# Reshaping a nanobody against Ferrimonas HPr

A histidine that carries a phosphoryl group between proteins is the signature residue of the HPr family, to which this target from Ferrimonas belongs. The binder is a 118-residue nanobody modelled against the surface around that histidine. All structures and binding changes here come from computer prediction, and none has been measured.

Target sequence: MATRDVTIAAPYGLHTRPAAVLVRQAQRYDADIILHCDGEQANCKSLFKLQMLNLCHGSTVTIEATGDDADLALRELTKLLKELR

Starting nanobody: QVQLVESGGGLVQPGGSLRLSCAASGFTISGYDMNWYRQVPGQGLEWVTSIDVEGFLLYADSVKGRFTVSRDNPKSTVSLQMNSLKPEDTGVYYCMALLYYDSRSVHWGQGTQVTVSS

Co-folded model of the target and the binder:
Amino acid sequence: MATRDVTIAAPYGLHTRPAAVLVRQAQRYDADIILHCDGEQANCKSLFKLQMLNLCHGSTVTIEATGDDADLALRELTKLLKELR
Amino acid sequence: QVQLVESGGGLVQPGGSLRLSCAASGFTISGYDMNWYRQVPGQGLEWVTSIDVEGFLLYADSVKGRFTVSRDNPKSTVSLQMNSLKPEDTGVYYCMALLYYDSRSVHWGQGTQVTVSS
């Protein structure tokens, strides 16, 4: 299990389109990937679950990954989260 | 008062079609991502499709190629055309509007029942 914190920079938050991009990229990894925000959590491979989180501009989220490719998944998904608009 | 109202549900045989409508009042949908979810019997809510503020379309794999979502911002409506319906599509379909600014803004409809059965 590895974790990273990321602040959402997207001006309109991680709304449906950028969230779907994140989901698609997360699905490329074997690791179990959980996003934490404001004491809630969601499977990062599920768009429905992500939309239930408060993913506003300026929110800090924690990405948690468990599995063989967890470190790679965290590195790449953290980078993606910082770039999503 | 903010409201989303779904309509167009009903009973249809497998292979049939239905067109759902979601009408908004009390707010402007043009700034919102618009979503369709469904409550499947014995399961939680399942995401079906979305059309974002710019008109970008997203579909769950289970409905891709069979369902088409659209929005008409001047009429404050969202539509879901459902073709080639299967028993697995049975459920209560909810319209949901989502917007992030300083805080999450979410509006849910009351749902419309879709039943696909012989």
């Amino acid at each position: 299990m590895a974790t990273r914190d990321v602040t959402i920079a997207a001006p309109y938050g991680l709304h449906t389109r950028p969230a779907a991009v994140l989901v698609r990229q997360a699905q490329r990894y074997d690791a179990d990937i959980i996003l934490h925000c404001d004491g809630e959590q969601a499977n990062c491979k599920s768009l429905f679950k992500l939309q239930m989180l408060n993913l506003c501009h300026g929110s800090t989220v924690t990405i948690e990954a468990t599995g063989d490719d967890a470190d790679l998944a965290l590195r790449e998904l953290t980078k993606l989260l910082k770039e999503l608009r | 008062q903010v409201q989303l109202v779904e309509s167009g549900g009903g009973l249809v045989q497998p292979g049939g079609s239905l067109r759902l409508s979601c009408a908004a009042s009390g707010f402007t949908i043009s700034g919102y991502d618009m979503n369709w979810y469904r409550q499947v019997p014995g399961q939680g809510l399942e995401w079906v499709t979305s059309i974002d503020v710019e008109g970008f379309l997203l579909y769950a794999d289970s409905v891709k190629g069979r369902f088409t979502v659209s929005r008409d911002n001047p009429k404050s409506t969202v539509s879901l055309q459902m073709n080639s319906l299967k028993p697995e599509d049975t459920g209560v379909y909810y319209c949901m509007a989502l917007l992030y600014y300083d805080s999450r803004s979410v509006h849910w409809g009351q749902g419309t029942q879709v039943t696909v059965s012989s």

Numbering runs sequentially along each chain, without an antibody scheme. At the start, binder D33 hydrogen-bonds to target H15 and T16, while binder E54 and F56 in CDR2 meet target R17. The nanobody's framework covers target L47 and F48, and its CDR3 reaches the target loops bearing Y12 and N54. Each variant is made from the best design so far, called the template.

## S50R + D102N

Is predicted binding preserved, improved or reduced following S50R + D102N? Preserved. Binder S50 in CDR2 only grazes the target, whereas the longer arginine hydrogen-bonds to target T16 and Q51 and lies against F48. Binder D52 also gains a hydrogen bond to target H15, but binder D33 loses its own, and binder N35 loses its bond to target Q51. These exchanges may cancel out. Position 102 in CDR3 skims target C56 with either side chain. The starting design remains the template.

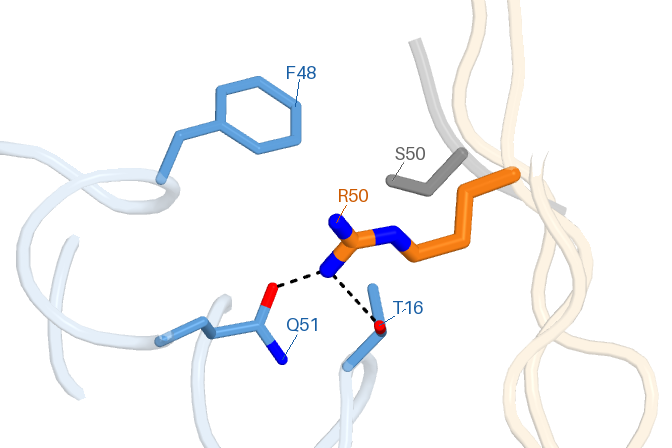
S50R beside target T16, F48 and Q51, with the old side chain gray, the new one orange and target residues blue. These views use one predicted model apiece and draw its polar contacts as dashes; the discussion ignores those that don't recur across predictions.

## Y100L

Would Y100L likely compromise the binder's hold on the target? Unlikely; the hold is predicted to tighten. The CDR3 tyrosine spreads across target L14, H15 and N54 to C56, and hydrogen-bonds to the backbone of target L53. Leucine keeps the contacts with target L55 and C56, and its backbone pairs with that of target H57. Binder D52 also comes to rest against target H15. In this template, a smaller hydrophobic side chain may let the loop settle differently. Y100L is carried forward.

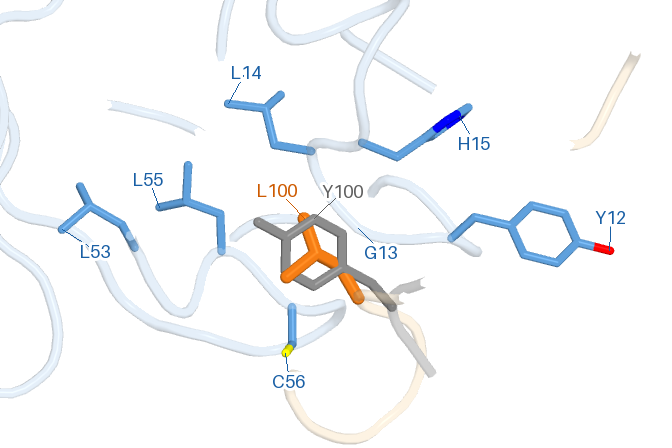
Y100L among target Y12, H15, L55, C56 and their neighbours.

## S103P

What binding outcome is expected from S103P? Impaired binding. Binder S103 in CDR3 makes only faint contact with target N54 and C56, so it has little direct interaction to lose. Proline removes a backbone hydrogen-bond donor and restricts the loop's shape, which could be the cost, but the variant cannot be placed reliably enough to tell. The template keeps serine.

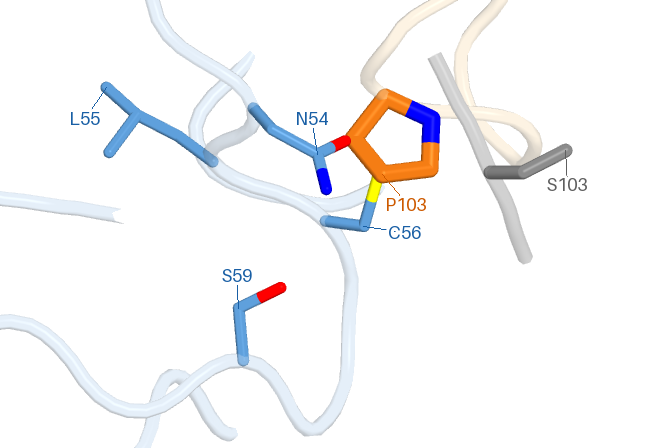
S103P laid onto the template's pose, near target N54, L55, C56 and S59.

## D52N + F56A

Is the D52N + F56A variant likely to gain or lose affinity? It is predicted to lose a great deal. In the template's CDR2, D52 touches target H15 and F56 lies against target R17. The substitutions remove both a negative charge and an aromatic surface from the loop facing that arginine. Either could matter, and no dependable model of the complex emerges. Neither substitution is kept.

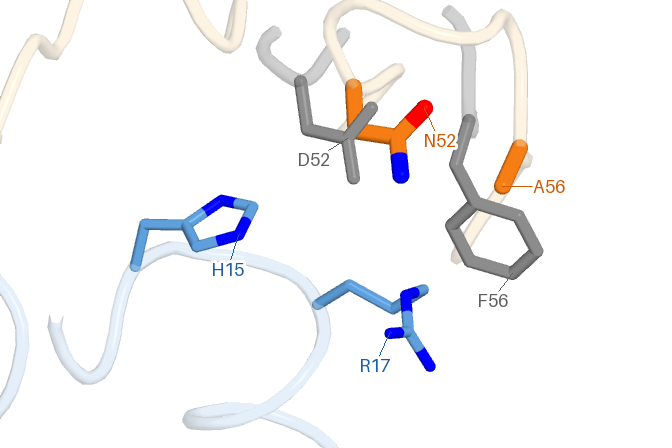
D52N + F56A with target H15 and R17.

## L58Q

Does L58Q preserve, improve or reduce modelled binding? It reduces it sharply. Binder L58 in CDR2 rests on target A20, a small nonpolar spot on a helix. Glutamine would bring a polar amide to a methyl group that cannot hydrogen-bond with it. That mismatch is a plausible cause, although the variant's position on the target is uncertain. Leucine stays.

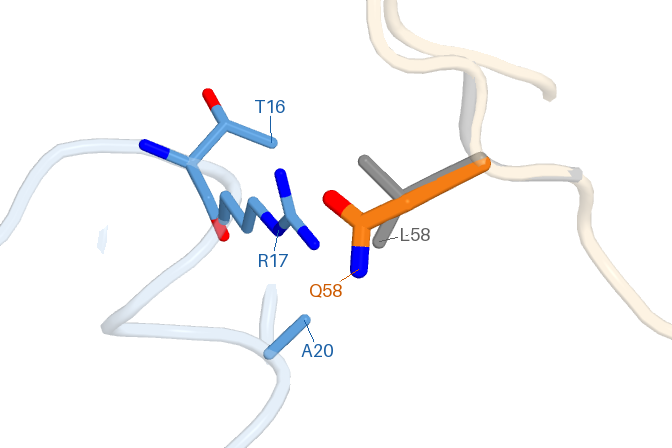
L58Q laid onto the template's pose, beside target T16, R17 and A20.

## V106K

Would V106K be expected to loosen the binder's hold? No; the predicted hold tightens. Binder V106 in CDR3 has no consistent contact with the target, while lysine reaches target M52. Its longer hydrocarbon stem probably suits the methionine while leaving the charged tip free for polar partners. Elsewhere, binder L100 trades target L55 for Y12, and binder D52 and L98 lose their packing with target H15 and Q51 respectively. V106K joins Y100L in the template.

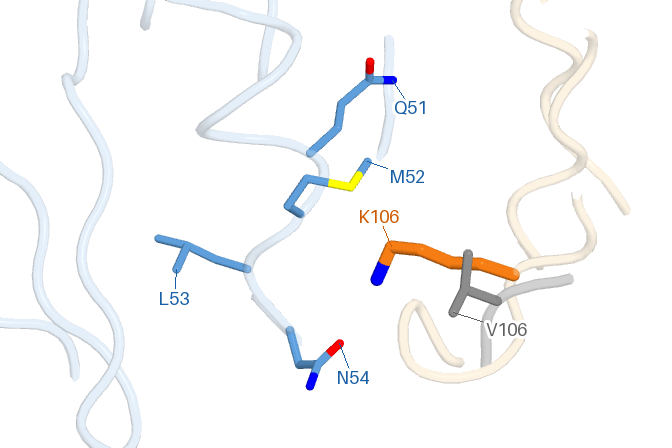
V106K alongside target Q51, M52, L53 and N54.

## Y59E

How is the computed outcome of Y59E best characterised? Essentially unchanged binding. Tyrosine and glutamate at this CDR2 position both merely brush target R24, so the new negative charge forms no salt bridge. Binder L58 adds a contact with target R17, without evident benefit. Position 59 seems too peripheral for this change to count, and the template is left as it is.

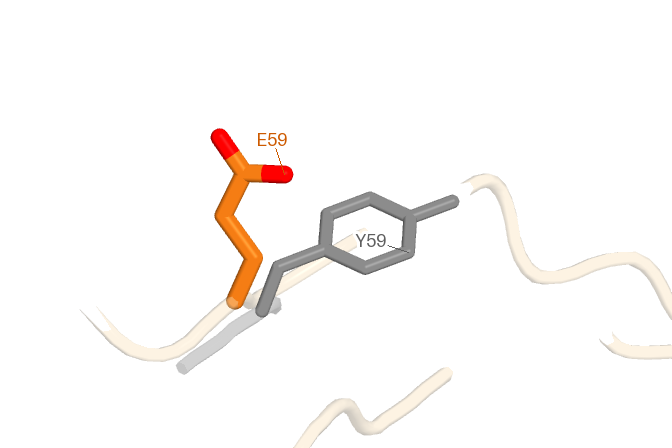
Y59E, with no target residue close enough to be drawn.

## F56Y + L100Y

Should the F56Y + L100Y variant gain or lose affinity? It is predicted to gain substantially. Binder position 56 lies against target R17 before and after, and position 100, now returned to tyrosine, still touches target Y12 and H15. The partners are the same, so the contacts do not explain the gain.

Tyrosine adds a hydroxyl beside the arginine at one site and restores a ring between two target rings at the other, but neither substitution can be credited alone. Since leucine was preferred at 100 earlier, either F56Y supplies the benefit or the preference at 100 depends on the surrounding sequence. Both are carried forward, alongside V106K.

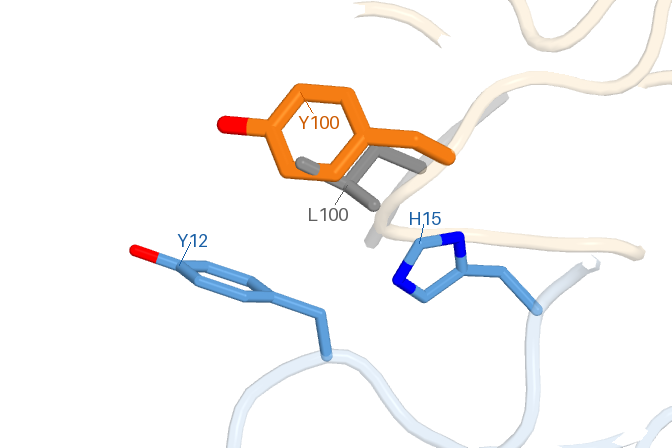
L100Y beside target Y12 and H15.

## Y100D

Is computed binding preserved, improved or reduced following Y100D? Greatly reduced. Binder Y100 sits against the rings of target Y12 and H15, which the short aspartate scarcely reaches. The likely penalty is lost packing, perhaps with the added cost of partly shielding a charge from water. The template retains tyrosine.

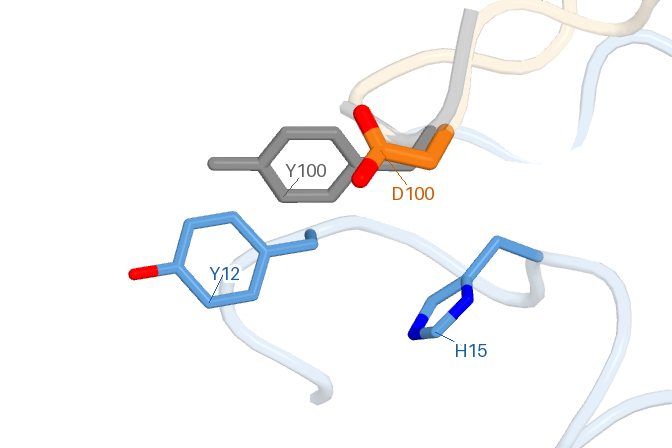
Y100D with target Y12 and H15.

## Y101N + R104Y

Would Y101N + R104Y likely compromise the binder's hold? Yes, severely, according to the prediction. Binder Y101 in CDR3 leans on target Y12, whereas asparagine instead makes a backbone hydrogen bond with target H57. At binder position 104, tyrosine keeps the arginine's contact with target N54, adds L53 and bonds to the backbone of Q51.

The whole binder shifts, however. Its Y100 leaves target Y12 for contacts with G13 and Q51, and its D61 loses a salt bridge to target R24. The new interactions apparently fail to repay those losses, and the pair is dropped.

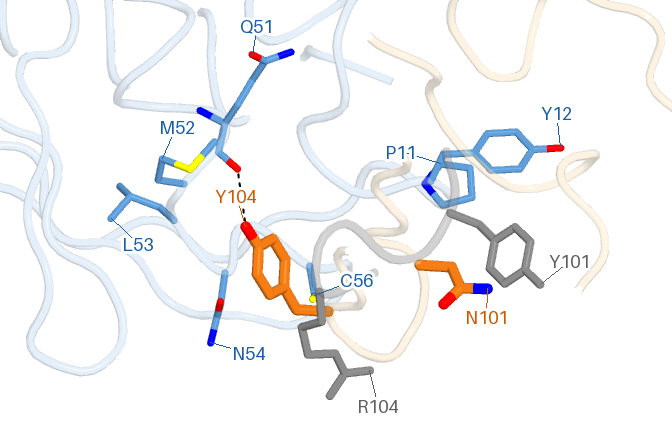
Y101N + R104Y among target residues including Y12, Q51, L53 and N54.

## Y56S + L98F

What is the predicted binding outcome of Y56S + L98F? Strongly impaired binding. Serine at binder position 56 hardly reaches target R17, where tyrosine offers a broad face. In CDR3, L98 touches both target H15 and Q51, but phenylalanine keeps only H15. Binder L58 also comes away from target T16 and A20. Thinner packing in several places probably accounts for the result, though each substitution's share is unknown. The template is unchanged.

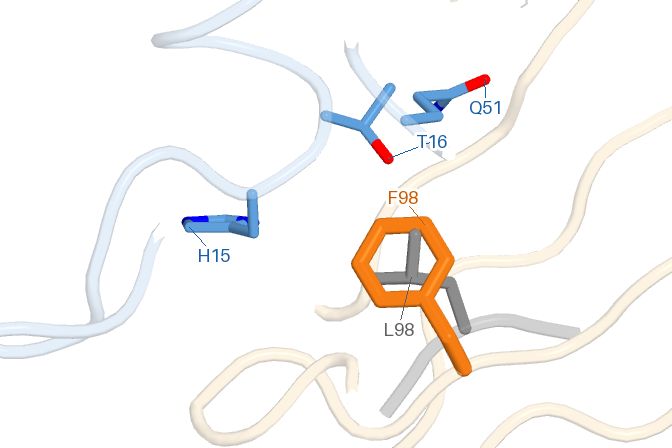
L98F near target H15, T16 and Q51.

## Y100N

Is the Y100N variant likely to gain or lose affinity? A large loss is predicted. Asparagine keeps the tyrosine's contact with target H15 but gives up Y12, and the salt bridge from binder D61 to target R24 disappears. Because this neutral side chain fares poorly too, charge alone is unlikely to explain the aspartate result. Both lack the packing against target Y12. Tyrosine remains in place.

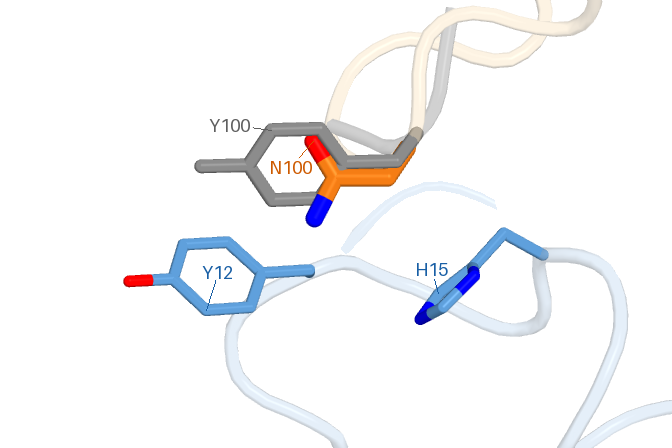
Y100N next to target Y12 and H15.

## N35D + Y56S

Does N35D + Y56S preserve, improve or reduce expected binding? It reduces it markedly. Binder N35 in CDR1 hydrogen-bonds to target Q51, and aspartate would replace its amide with a charged group that normally cannot donate such a bond. Serine again removes the binder ring that lies against target R17. The variant has no trustworthy pose, and Y56S also appears in the poorly scoring pair with L98F, so N35D cannot be judged separately. Neither is adopted.

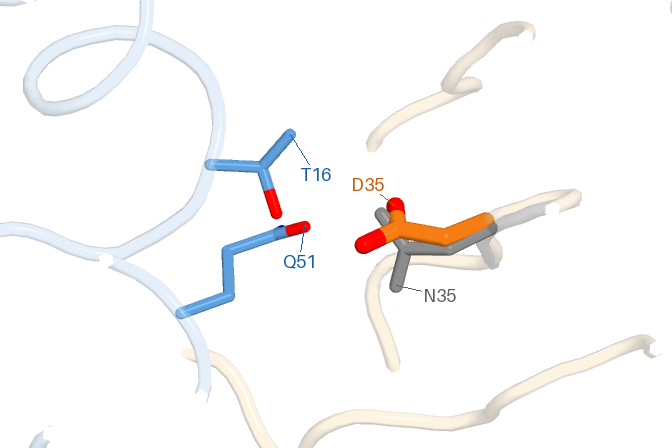
N35D laid onto the template's pose, with target T16 and Q51.

## Y100W

Would Y100W be likely to weaken the binder's hold? Yes; the modelled hold is far weaker. Tryptophan stays on target H15 but meets L14 and L55 in place of Y12. Hydrogen bonds also vanish between binder D33 and target H15, and between binder K106 and the backbone of target Q51. The larger ring seems to need a different seat, disturbing its neighbours, so being aromatic is apparently not enough. The template keeps Y100.

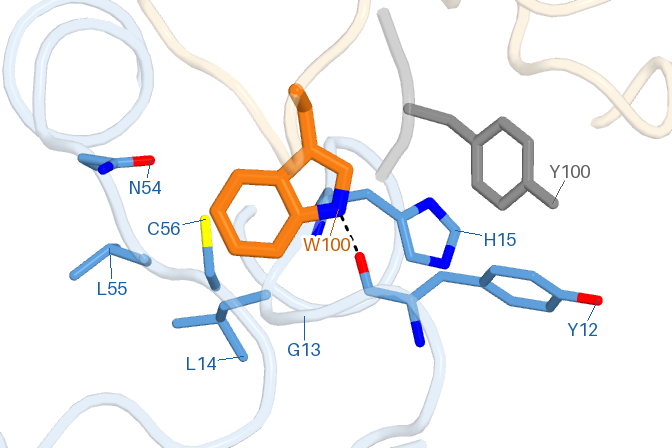
Y100W with the template laid onto the new pose, among target residues including Y12, L14, H15 and L55.

## D52W + Y100R

How is binding expected to fare with D52W + Y100R? It is predicted to be severely impaired. In the current template, binder D52 forms a salt bridge with target R17, which a bulky, neutral tryptophan cannot reproduce. Arginine at 100 replaces the ring against target Y12 and H15 with a flexible, charged chain. Both changes could hurt, but the complex is too uncertain to show their new contacts. Both are discarded.

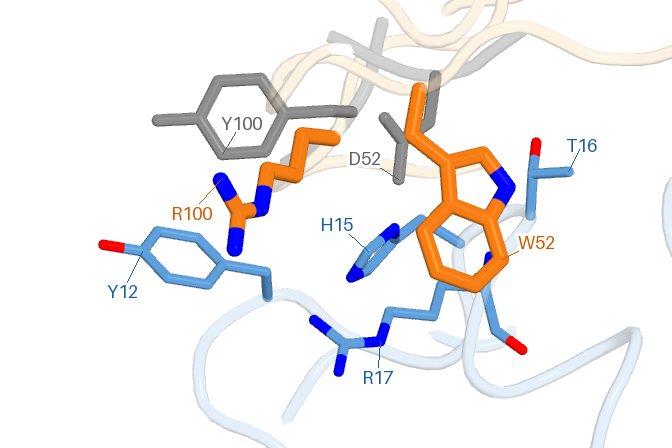
D52W + Y100R with target Y12, H15, T16 and R17.

## L58Y + S103V

Should the L58Y + S103V variant gain or lose affinity? It is expected to lose affinity. Tyrosine at binder position 58 covers target T16 and A20, as leucine does. Valine at 103 turns the serine's glancing contacts into packing against target H15 and N54 to C56, and binder R104 gains target C56. The contacts do not explain the decline, and they show that touching more of the target need not improve a design. The template stands.

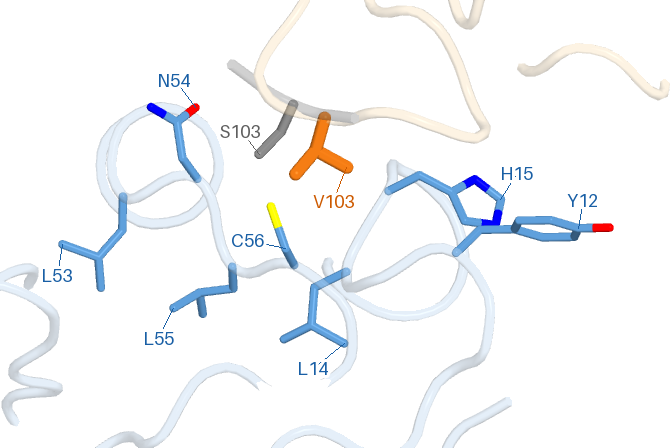
S103V among target residues including H15, N54, L55 and C56.

## Y56K

Is predicted binding preserved, improved or reduced following Y56K? Reduced. Lysine still lies along target R17, but it puts a positive charge where an aromatic ring could interact favourably with the arginine. Binder L58 also loses touch with target A20. Charge repulsion and looser packing are both plausible causes, and the substitution is not retained.

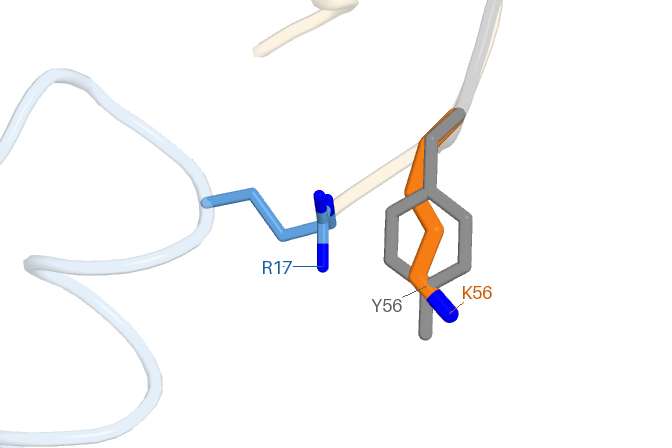
Y56K beside target R17.

## The resulting design

The best design overall is the template established by F56Y + L100Y. Because position 100 has returned to tyrosine, it differs from the starting nanobody only by F56Y + V106K. Its predicted binding is far better than at the start, and its interface is modelled with confidence.

Final nanobody: QVQLVESGGGLVQPGGSLRLSCAASGFTISGYDMNWYRQVPGQGLEWVTSIDVEGYLLYADSVKGRFTVSRDNPKSTVSLQMNSLKPEDTGVYYCMALLYYDSRSKHWGQGTQVTVSS

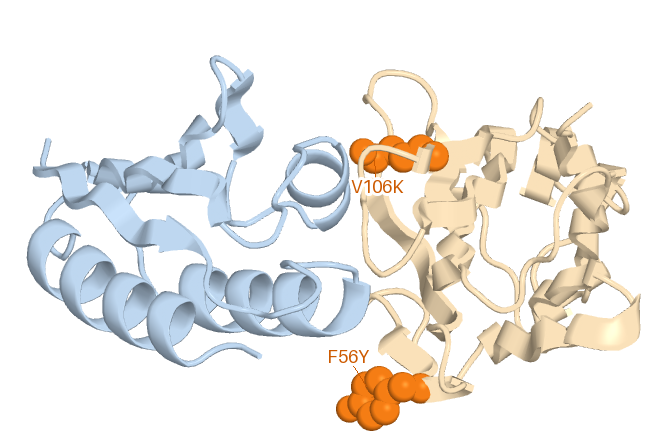
The whole final complex, with the target pale blue, the binder pale orange and the side chains of F56Y + V106K as orange spheres.

## What does this target want from a binder?

Around target R17, the predictions favour an aromatic ring supported by acids: binder Y56 lies against the arginine while D52 and E54 form salt bridges to it. Next door, they favour the nonpolar binder L58 over target T16 and A20.

At target Y12 and H15, the favoured arrangement has binder Y100 touching both rings, with Y101 on the first and L98 and D33 on the second. Leucine is also workable at 100, and its merit relative to tyrosine in the final sequence is unresolved. At binder position 106, lysine is preferred to valine, reaching target M52 and hydrogen-bonding to N54 and the Q51 backbone.

The framework completes the modelled interface. Binder Y37, L45, W47 and W108 cover the hydrophobic patch of target L47, F48 and M52, and binder D61 pairs with target R24, although no variant tests these positions. Binder N35 and Y37 supply hydrogen bonds to target Q51.

The predictions argue against lysine at binder position 56, glutamine at 58, proline at 103, and short polar side chains or tryptophan at 100. They also disfavour combinations that strip the ring from 56 or 101 or the acid from 52. Above all, they favour a binder that keeps its packing against target Y12, H15, R17 and A20 intact.